The target is a Mn-dependent transcriptional regulator from Clostridioides difficile: MHSLFLEENYLEAIYIVSLRKKDVRNVDITKEMKIAKSSVAAAIQRLVERGYITYEEDKIVRFTQSGLKIAKKIYRKHVFLAKILKHIGVDEETAEKEACKIEHIISDDSFEKINNYFKKEIHTLNL

The starting binder is a nanobody (VHH): QVQLQESGGGLVQPGGSLRLSCAASGTIENYYEMGWYRQAPGKERELVASITSGGSTYYAESVEGRFTISRDNVKNTLYLQMNSLKPEDTAMYYCRDDFSESWGQGTQVTVSS

Co-folded model of the target and the binder:
Amino acid sequence: MHSLFLEENYLEAIYIVSLRKKDVRNVDITKEMKIAKSSVAAAIQRLVERGYITYEEDKIVRFTQSGLKIAKKIYRKHVFLAKILKHIGVDEETAEKEACKIEHIISDDSFEKINNYFKKEIHTLNL
Amino acid sequence: QVQLQESGGGLVQPGGSLRLSCAASGTIENYYEMGWYRQAPGKERELVASITSGGSTYYAESVEGRFTISRDNVKNTLYLQMNSLKPEDTAMYYCRDDFSESWGQGTQVTVSS
């Protein structure tokens, strides 16, 4: 698996944990992703090296501005892609699984066009 | 549709304090992240602070230690406590809800002697 997609998965997981907890720690990421502690520790170090997060003496994982931008973008793609798939009749489990895959490969431009079309269709139908 | 209304802006001297409020109304399904942005004349709109539904916060370096973001999930209200204000903080301040991608109309903060 290419490291870019793996890094995005970690950033998204950190963000998802932050929706539930004030302070994000390695153990939270381990639980969220259901992976080994050593893998999380290695990933955290790499994300720090890339400038996406900070990890200091208090052991709290914090986003940098660039890391936060990426995490929010991926999470937003996930939420809206899953919503679009469910709206057109895909079952919830499949919609979530496929959204998880698509969110990493779809370009920003393609995503925005699909999302805008979907918003128009929903607004029109809800009249 | 989420509708956002900011208040609390005004004119203040350097070193002063202001507290901004953002009341959210309308249909609210998920306020997973809300934030305060600002735009000074001739500059791009920038993220000042944000807070997730879990209480995790982000602060721009220029405001760290001086500003405190908070939210009241019962009242659906976002706050920004701004202390030790500087002329550089002069801007239109906007509330945003990430899920709905909604913006408020803004409230002006002016810091001058």

The site is mostly helical, spanning target residues Tyr15 to Val24 and Phe63 to Val79. The binder begins with CDR1 against target Tyr15, CDR2 along Ser18 and Leu19, and acidic CDR3 residues facing Lys72 and Arg76. Numbering is sequential along each chain and follows no antibody scheme. None of these binders has been made or assayed, so every structure and outcome is a computed prediction.

What happens when E33D/E101A shortens one binder glutamate in CDR1 and removes another from CDR3?

Predicted affinity falls sharply. In the starting design, Glu33 hydrogen-bonds to target Tyr15 and forms a salt bridge with Lys72, while Glu101 pairs with target Arg76 and Lys119. The variant cannot be placed reliably on the target, and the loss cannot be assigned to either substitution alone.

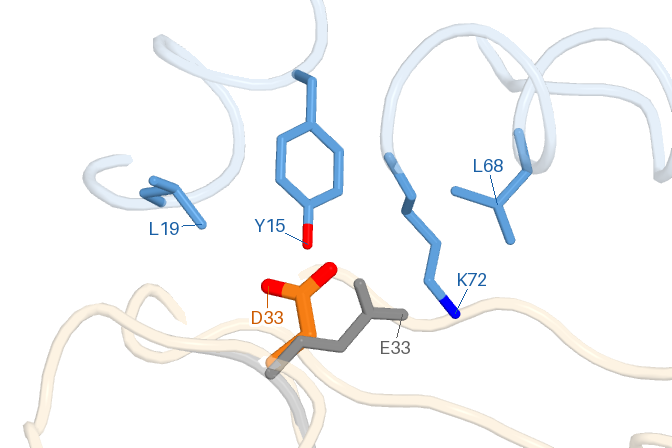
E33D laid onto the earlier pose, with the old side chain gray, the new one orange, and target Tyr15, Leu19, Leu68 and Lys72 blue. Only one of the repeated predictions is pictured each time, with dashes for its possible hydrogen bonds; a bond that most other predictions lack is treated as absent in the text.

How does the same CDR1 position respond to E33M alone?

The design ranks far lower and has no dependable pose. Methionine has roughly the reach of glutamate but lacks its carboxylate, which suggests that the polar bonds to target Tyr15 and Lys72 matter beyond simply filling the space.

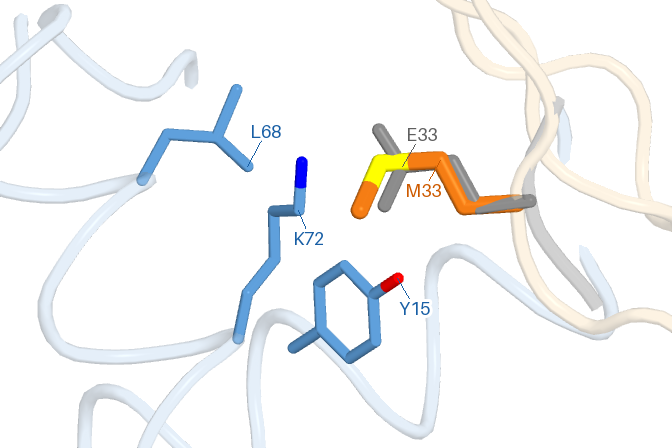
E33M laid onto the earlier pose, beside target Tyr15, Leu68 and Lys72.

What does T52M do in the binder's CDR2?

Predicted binding is much weaker. Thr52 hydrogen-bonds to the backbone of target Ser18 and fits against Ser18 and Leu19. Methionine has no hydroxyl and is longer, either of which could explain why no convincing complex emerges.

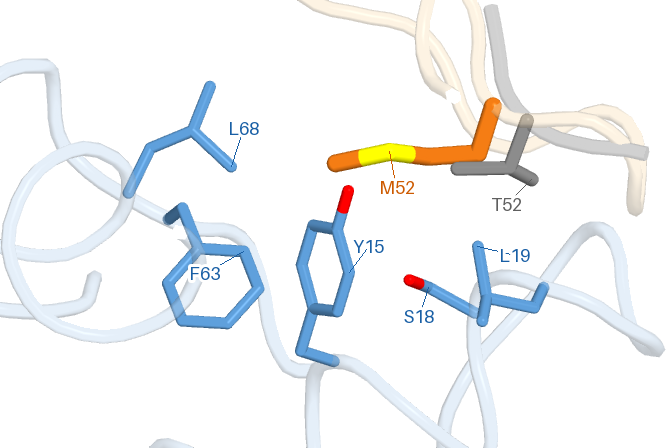
T52M among target Tyr15, Ser18, Leu19, Phe63 and Leu68.

Suppose Y32D/D98G adds an aspartate to CDR1 and takes one from CDR3: what follows?

This variant is expected to be a far weaker binder, and its placement is uncertain. Tyr32 rests on target Tyr15, Leu19 and Tyr75, a largely nonpolar patch that probably suits a charge poorly. Glycine also cannot replace the salt bridge from Asp98 to target Lys72, so either change could be responsible.

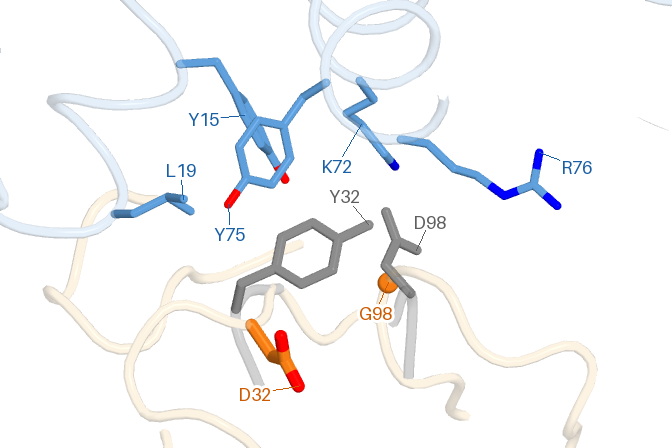
Y32D/D98G laid onto the earlier pose, with target Tyr15, Leu19, Lys72, Tyr75 and Arg76.

Where does Y32F/T52R, spanning CDR1 and CDR2, leave the design?

It ranks far lower, again without a trustworthy pose. Phenylalanine keeps the ring of Tyr32, whereas arginine puts a long, charged chain where Thr52 meets the backbone of target Ser18. The T52M result makes arginine the likelier cause, though this round does not isolate it.

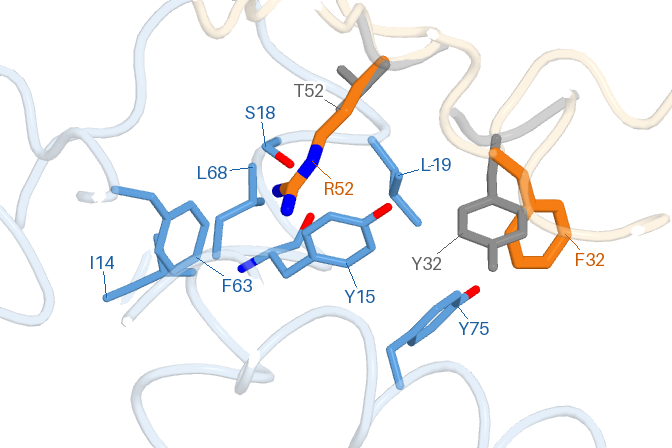
Y32F/T52R laid onto the earlier pose, near target Tyr15, Ser18, Leu19 and Tyr75.

How does S53R/F99Y, in CDR2 and CDR3, compare with the starting design?

Predicted affinity drops steeply, so the start remains the running best. Ser53 hydrogen-bonds to the backbone of target Leu19, which Arg53 only grazes. Phe99 brushes target Val79 and Phe80, while Tyr99 makes a hydrogen bond to Lys83. The pose also shifts, and binder Glu33 stops packing against target Lys72. The new bond apparently cannot offset these losses.

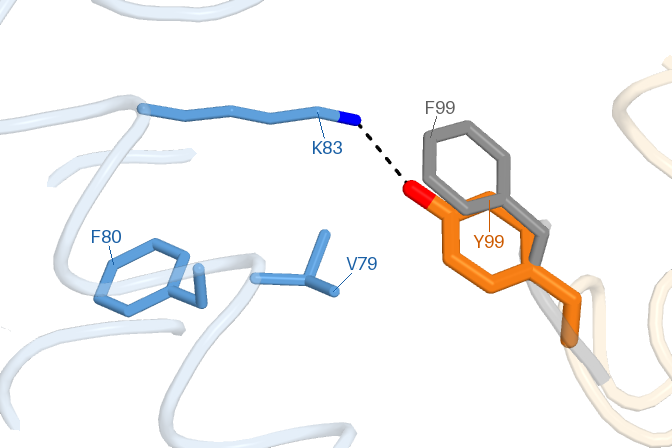
F99Y with target Val79, Phe80 and Lys83.

What comes of replacing aromatic residues in CDR1 and CDR3 with Y32P/F99L?

Predicted binding is stronger, and this becomes the running best. Pro32 keeps the tyrosine's contacts with target Leu19 and Tyr75 but gives up Tyr15. Where Phe99 only skims the surface, Leu99 settles against target Tyr75, Arg76, Val79 and Phe80, with a backbone hydrogen bond to Arg76. Binder Asp98 also gains packing against target Lys72. Leucine plausibly fits this helix face better than a flat ring, although the two substitutions share the credit.

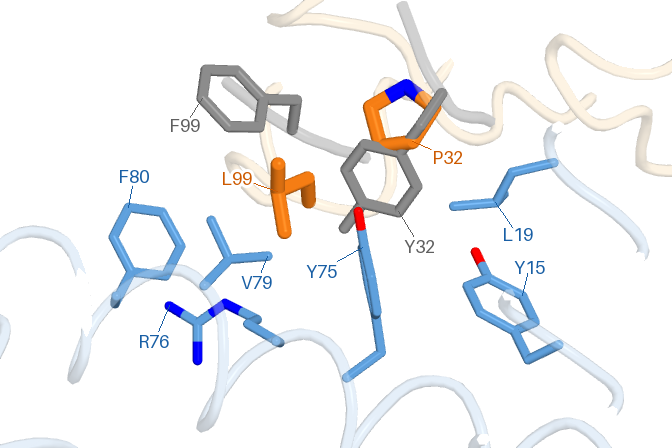
Y32P/F99L with target Tyr15, Leu19, Tyr75, Arg76, Val79 and Phe80.

What is the effect of S50V at the beginning of CDR2?

The design ranks lower than the running best. Serine and valine both make only glancing contact with target Leu68, and binder Glu33 even recovers a salt bridge to target Lys72 that the running best lacks. The contacts do not explain the decline.

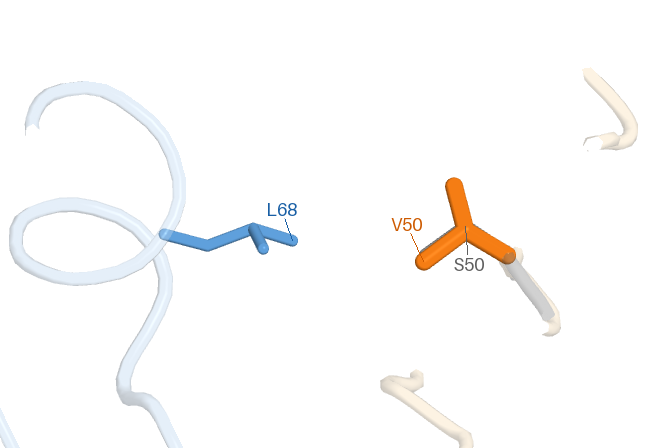
S50V beside target Leu68.

What if E101D shortens a CDR3 side chain while keeping its charge?

Predicted affinity is about the same, and Glu101 stays. Glutamate lies against target Arg76 and forms a salt bridge with it, but also sits near the like charge of target Glu112. Aspartate makes no lasting contact, so lost attraction and relieved repulsion may roughly cancel.

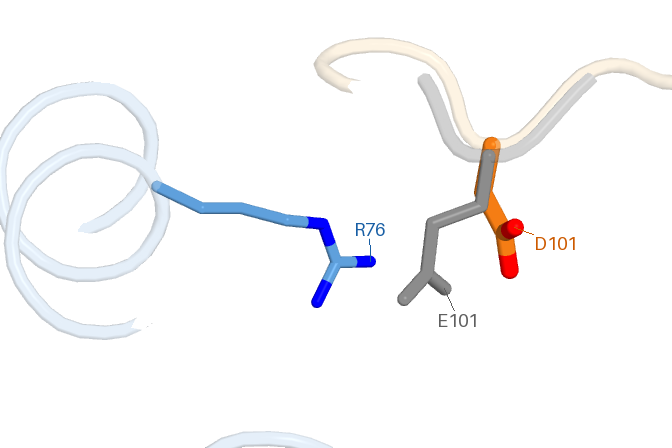
E101D beside target Arg76.

How does CDR2 take the exchange of serine and glycine in S50G/G55S?

The variant is expected to be a much weaker binder. Gly50 loses the serine's faint contact with target Leu68, and Ser55 grazes only Lys22 where Gly55 also grazes Ser18. Binder Glu33 regains its salt bridge. Such small differences do not account for the result, and a change in loop conformation is only a possibility.

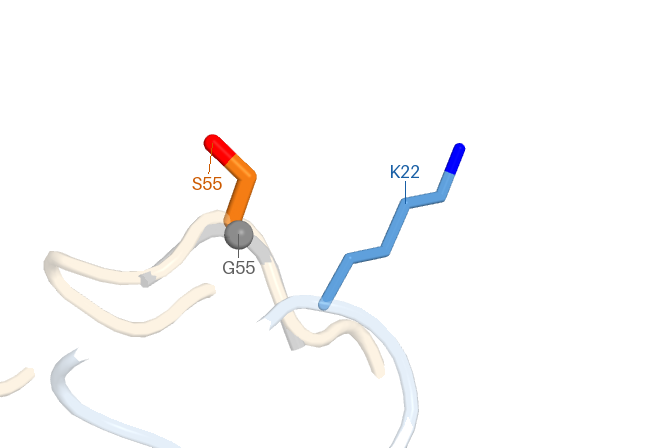
G55S beside target Lys22.

What results from Y31L/S56N, in CDR1 and CDR2?

Predicted affinity rises, and both substitutions are carried forward. Neither tyrosine nor leucine at position 31 holds a contact with the target. Asn56 keeps the serine's packing against target Ser18 and Lys22 and adds a hydrogen bond to the Lys22 backbone, while the salt bridge from binder Glu33 to target Lys72 returns. The new hydrogen bond is a tempting explanation, but this round cannot separate the two changes.

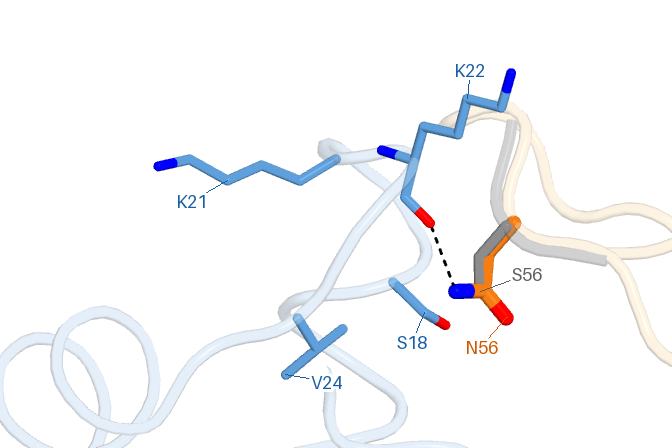
S56N with target Ser18, Lys21, Lys22 and Val24.

What does an added charge in CDR2, G55D, bring?

The rank is essentially unchanged, so Gly55 remains. Glycine lightly touches target Ser18 and Lys22, and aspartate just reaches Lys22 without forming a salt bridge. A nearby opposite charge does not guarantee a useful pairing.

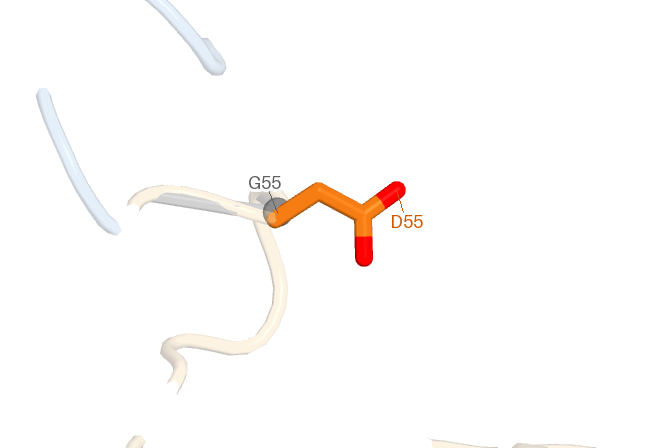
G55D, with no target residue near enough to be drawn.

How does the design fare when S100A removes a hydroxyl from CDR3?

It ranks higher and becomes the running best. Neither residue has a persistent target contact, and target Lys72 actually loses its salt bridge with binder Glu33 and its packing with Asp98. The contacts leave the gain unexplained, though alanine might favor a useful loop shape next to Leu99.

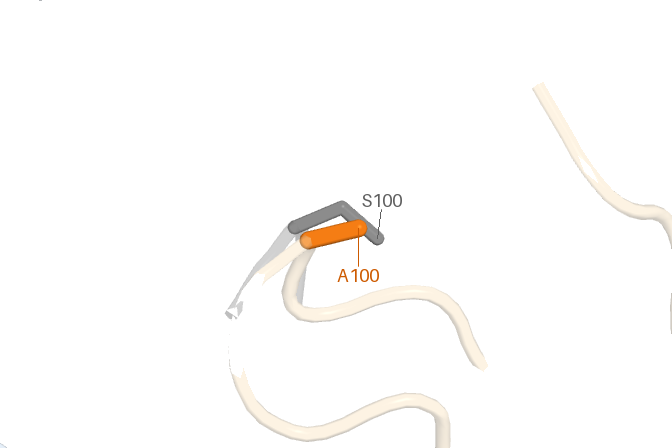
S100A, with no target residue close enough to appear.

What follows from S53T/G54S, at neighboring positions in CDR2?

Predicted binding is far weaker. Thr53 preserves the serine's hydrogen bond to the backbone of target Leu19. Gly54, however, bonds backbone to backbone with target Leu19 and Lys22, whereas Ser54 bonds to the backbone of Ser18 and Lys21 and presses against Leu19, Arg20 and Lys21. Binder Pro32 also loses its contact with target Tyr75. A side chain at position 54 probably disturbs the close fit of the two backbones, though Thr53 may contribute.

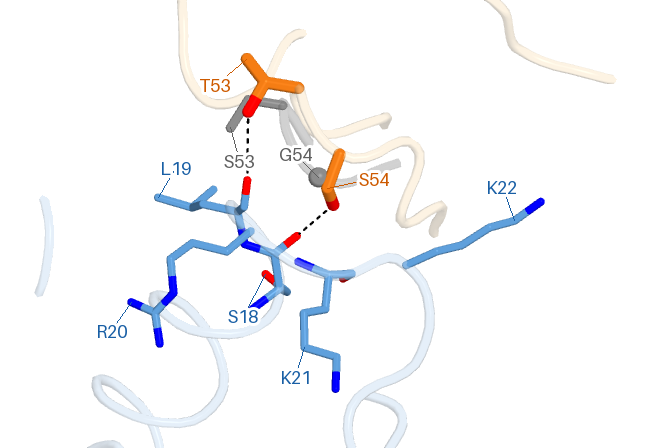
S53T/G54S with target Ser18, Leu19, Arg20, Lys21 and Lys22.

Which way does Y58L, at the end of CDR2, move the design?

Predicted affinity falls. Tyr58 lies against target Gln65 and Leu68, and leucine reaches both of these plus Phe63 and Thr64. Touching more residues need not mean a better fit, and the broad aromatic ring may cover this surface more effectively.

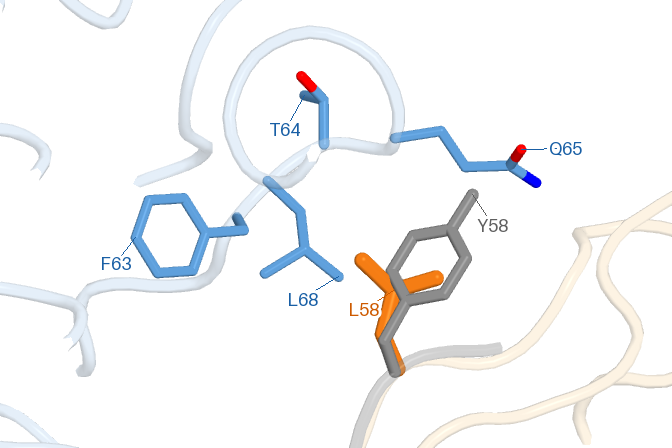
Y58L with target Phe63, Thr64, Gln65 and Leu68.

What happens with larger side chains in CDR1 and CDR2, as in P32L/G54Y?

The variant ranks far lower and cannot be positioned with confidence. In the running best, Pro32 sits on target Leu19 and Tyr75, and Gly54 pairs with the target backbone. Tyrosine plausibly obstructs that pairing, in line with the Ser54 variant, but Leu32 is not tested separately.

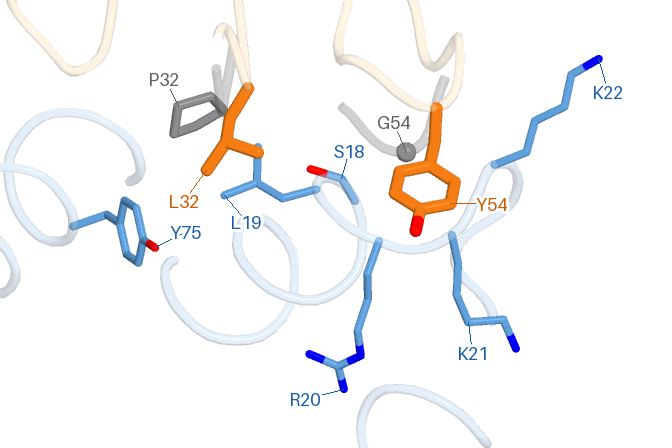
P32L/G54Y with target Ser18 through Lys22 and Tyr75.

How does E33N/T52L, also in CDR1 and CDR2, turn out?

It is expected to be a much weaker binder, with no reliable pose. Asparagine is shorter than Glu33 and may fail to reach target Tyr15 and Lys72, while leucine lacks the hydroxyl that Thr52 offers to the backbone of target Ser18. The result agrees with the earlier single substitutions at both positions.

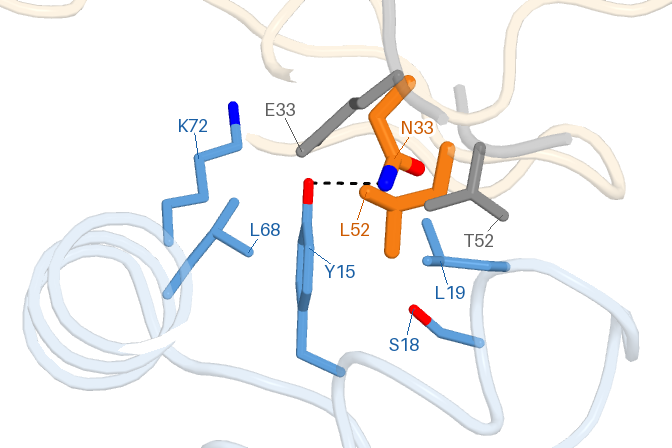
E33N/T52L with target Tyr15, Ser18, Leu19, Leu68 and Lys72.

What changes when N56S restores the original serine in CDR2?

Predicted binding holds about level, and Asn56 is retained. Serine still lies against target Ser18 and Lys22 but loses the hydrogen bond to the Lys22 backbone. That bond therefore seems to add little here. Y31L may have contributed to the earlier gain, although the arrival of Ala100 since then makes the comparison indirect.

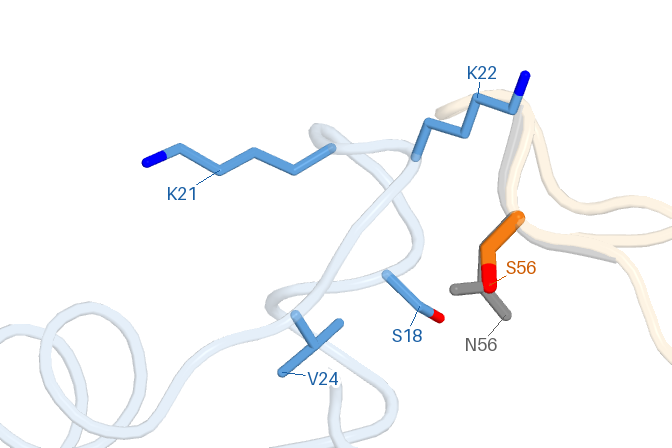
N56S with target Ser18, Lys21, Lys22 and Val24.

The best design overall carries Y31L/Y32P/S56N/F99L/S100A, ranks far higher than the start and has a confidently predicted interface: QVQLQESGGGLVQPGGSLRLSCAASGTIENLPEMGWYRQAPGKERELVASITSGGNTYYAESVEGRFTISRDNVKNTLYLQMNSLKPEDTAMYYCRDDLAESWGQGTQVTVSS

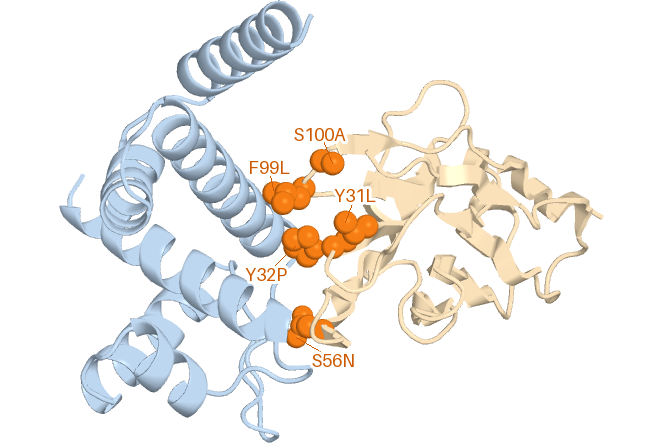
The whole final complex, with the target pale blue, the binder pale orange and the side chains that differ from the start as orange spheres.

Against this target, the predictions favor a compact CDR2 that hydrogen-bonds to the backbone of target Ser18, Leu19 and Lys22. That means threonine at binder position 52 and, on evidence from paired substitutions, serine at 53 and glycine at 54. They also favor Glu33, long and polar enough to engage target Tyr15 and Lys72, and tyrosine over leucine at 58, against target Gln65 and Leu68.

The nonpolar surface around target Leu19, Tyr75 and Val79 is best served by binder Pro32 and Leu99, which are supported as a pair. Target Lys72 takes a salt bridge from binder Asp98 and a hydrogen bond from framework Tyr37, despite the like charge of binder Arg96 nearby. Away from the contacts, alanine is preferred to serine at 100. There is latitude for glycine or aspartate at 55, serine or asparagine at 56, and either acid at 101.

The predictions argue against bulky residues at 52 to 54, against shortening or neutralizing Glu33, and against valine or possibly glycine in place of Ser50. Extra contacts do not by themselves raise predicted affinity, especially when they come at the expense of the existing bonds to the target's backbone.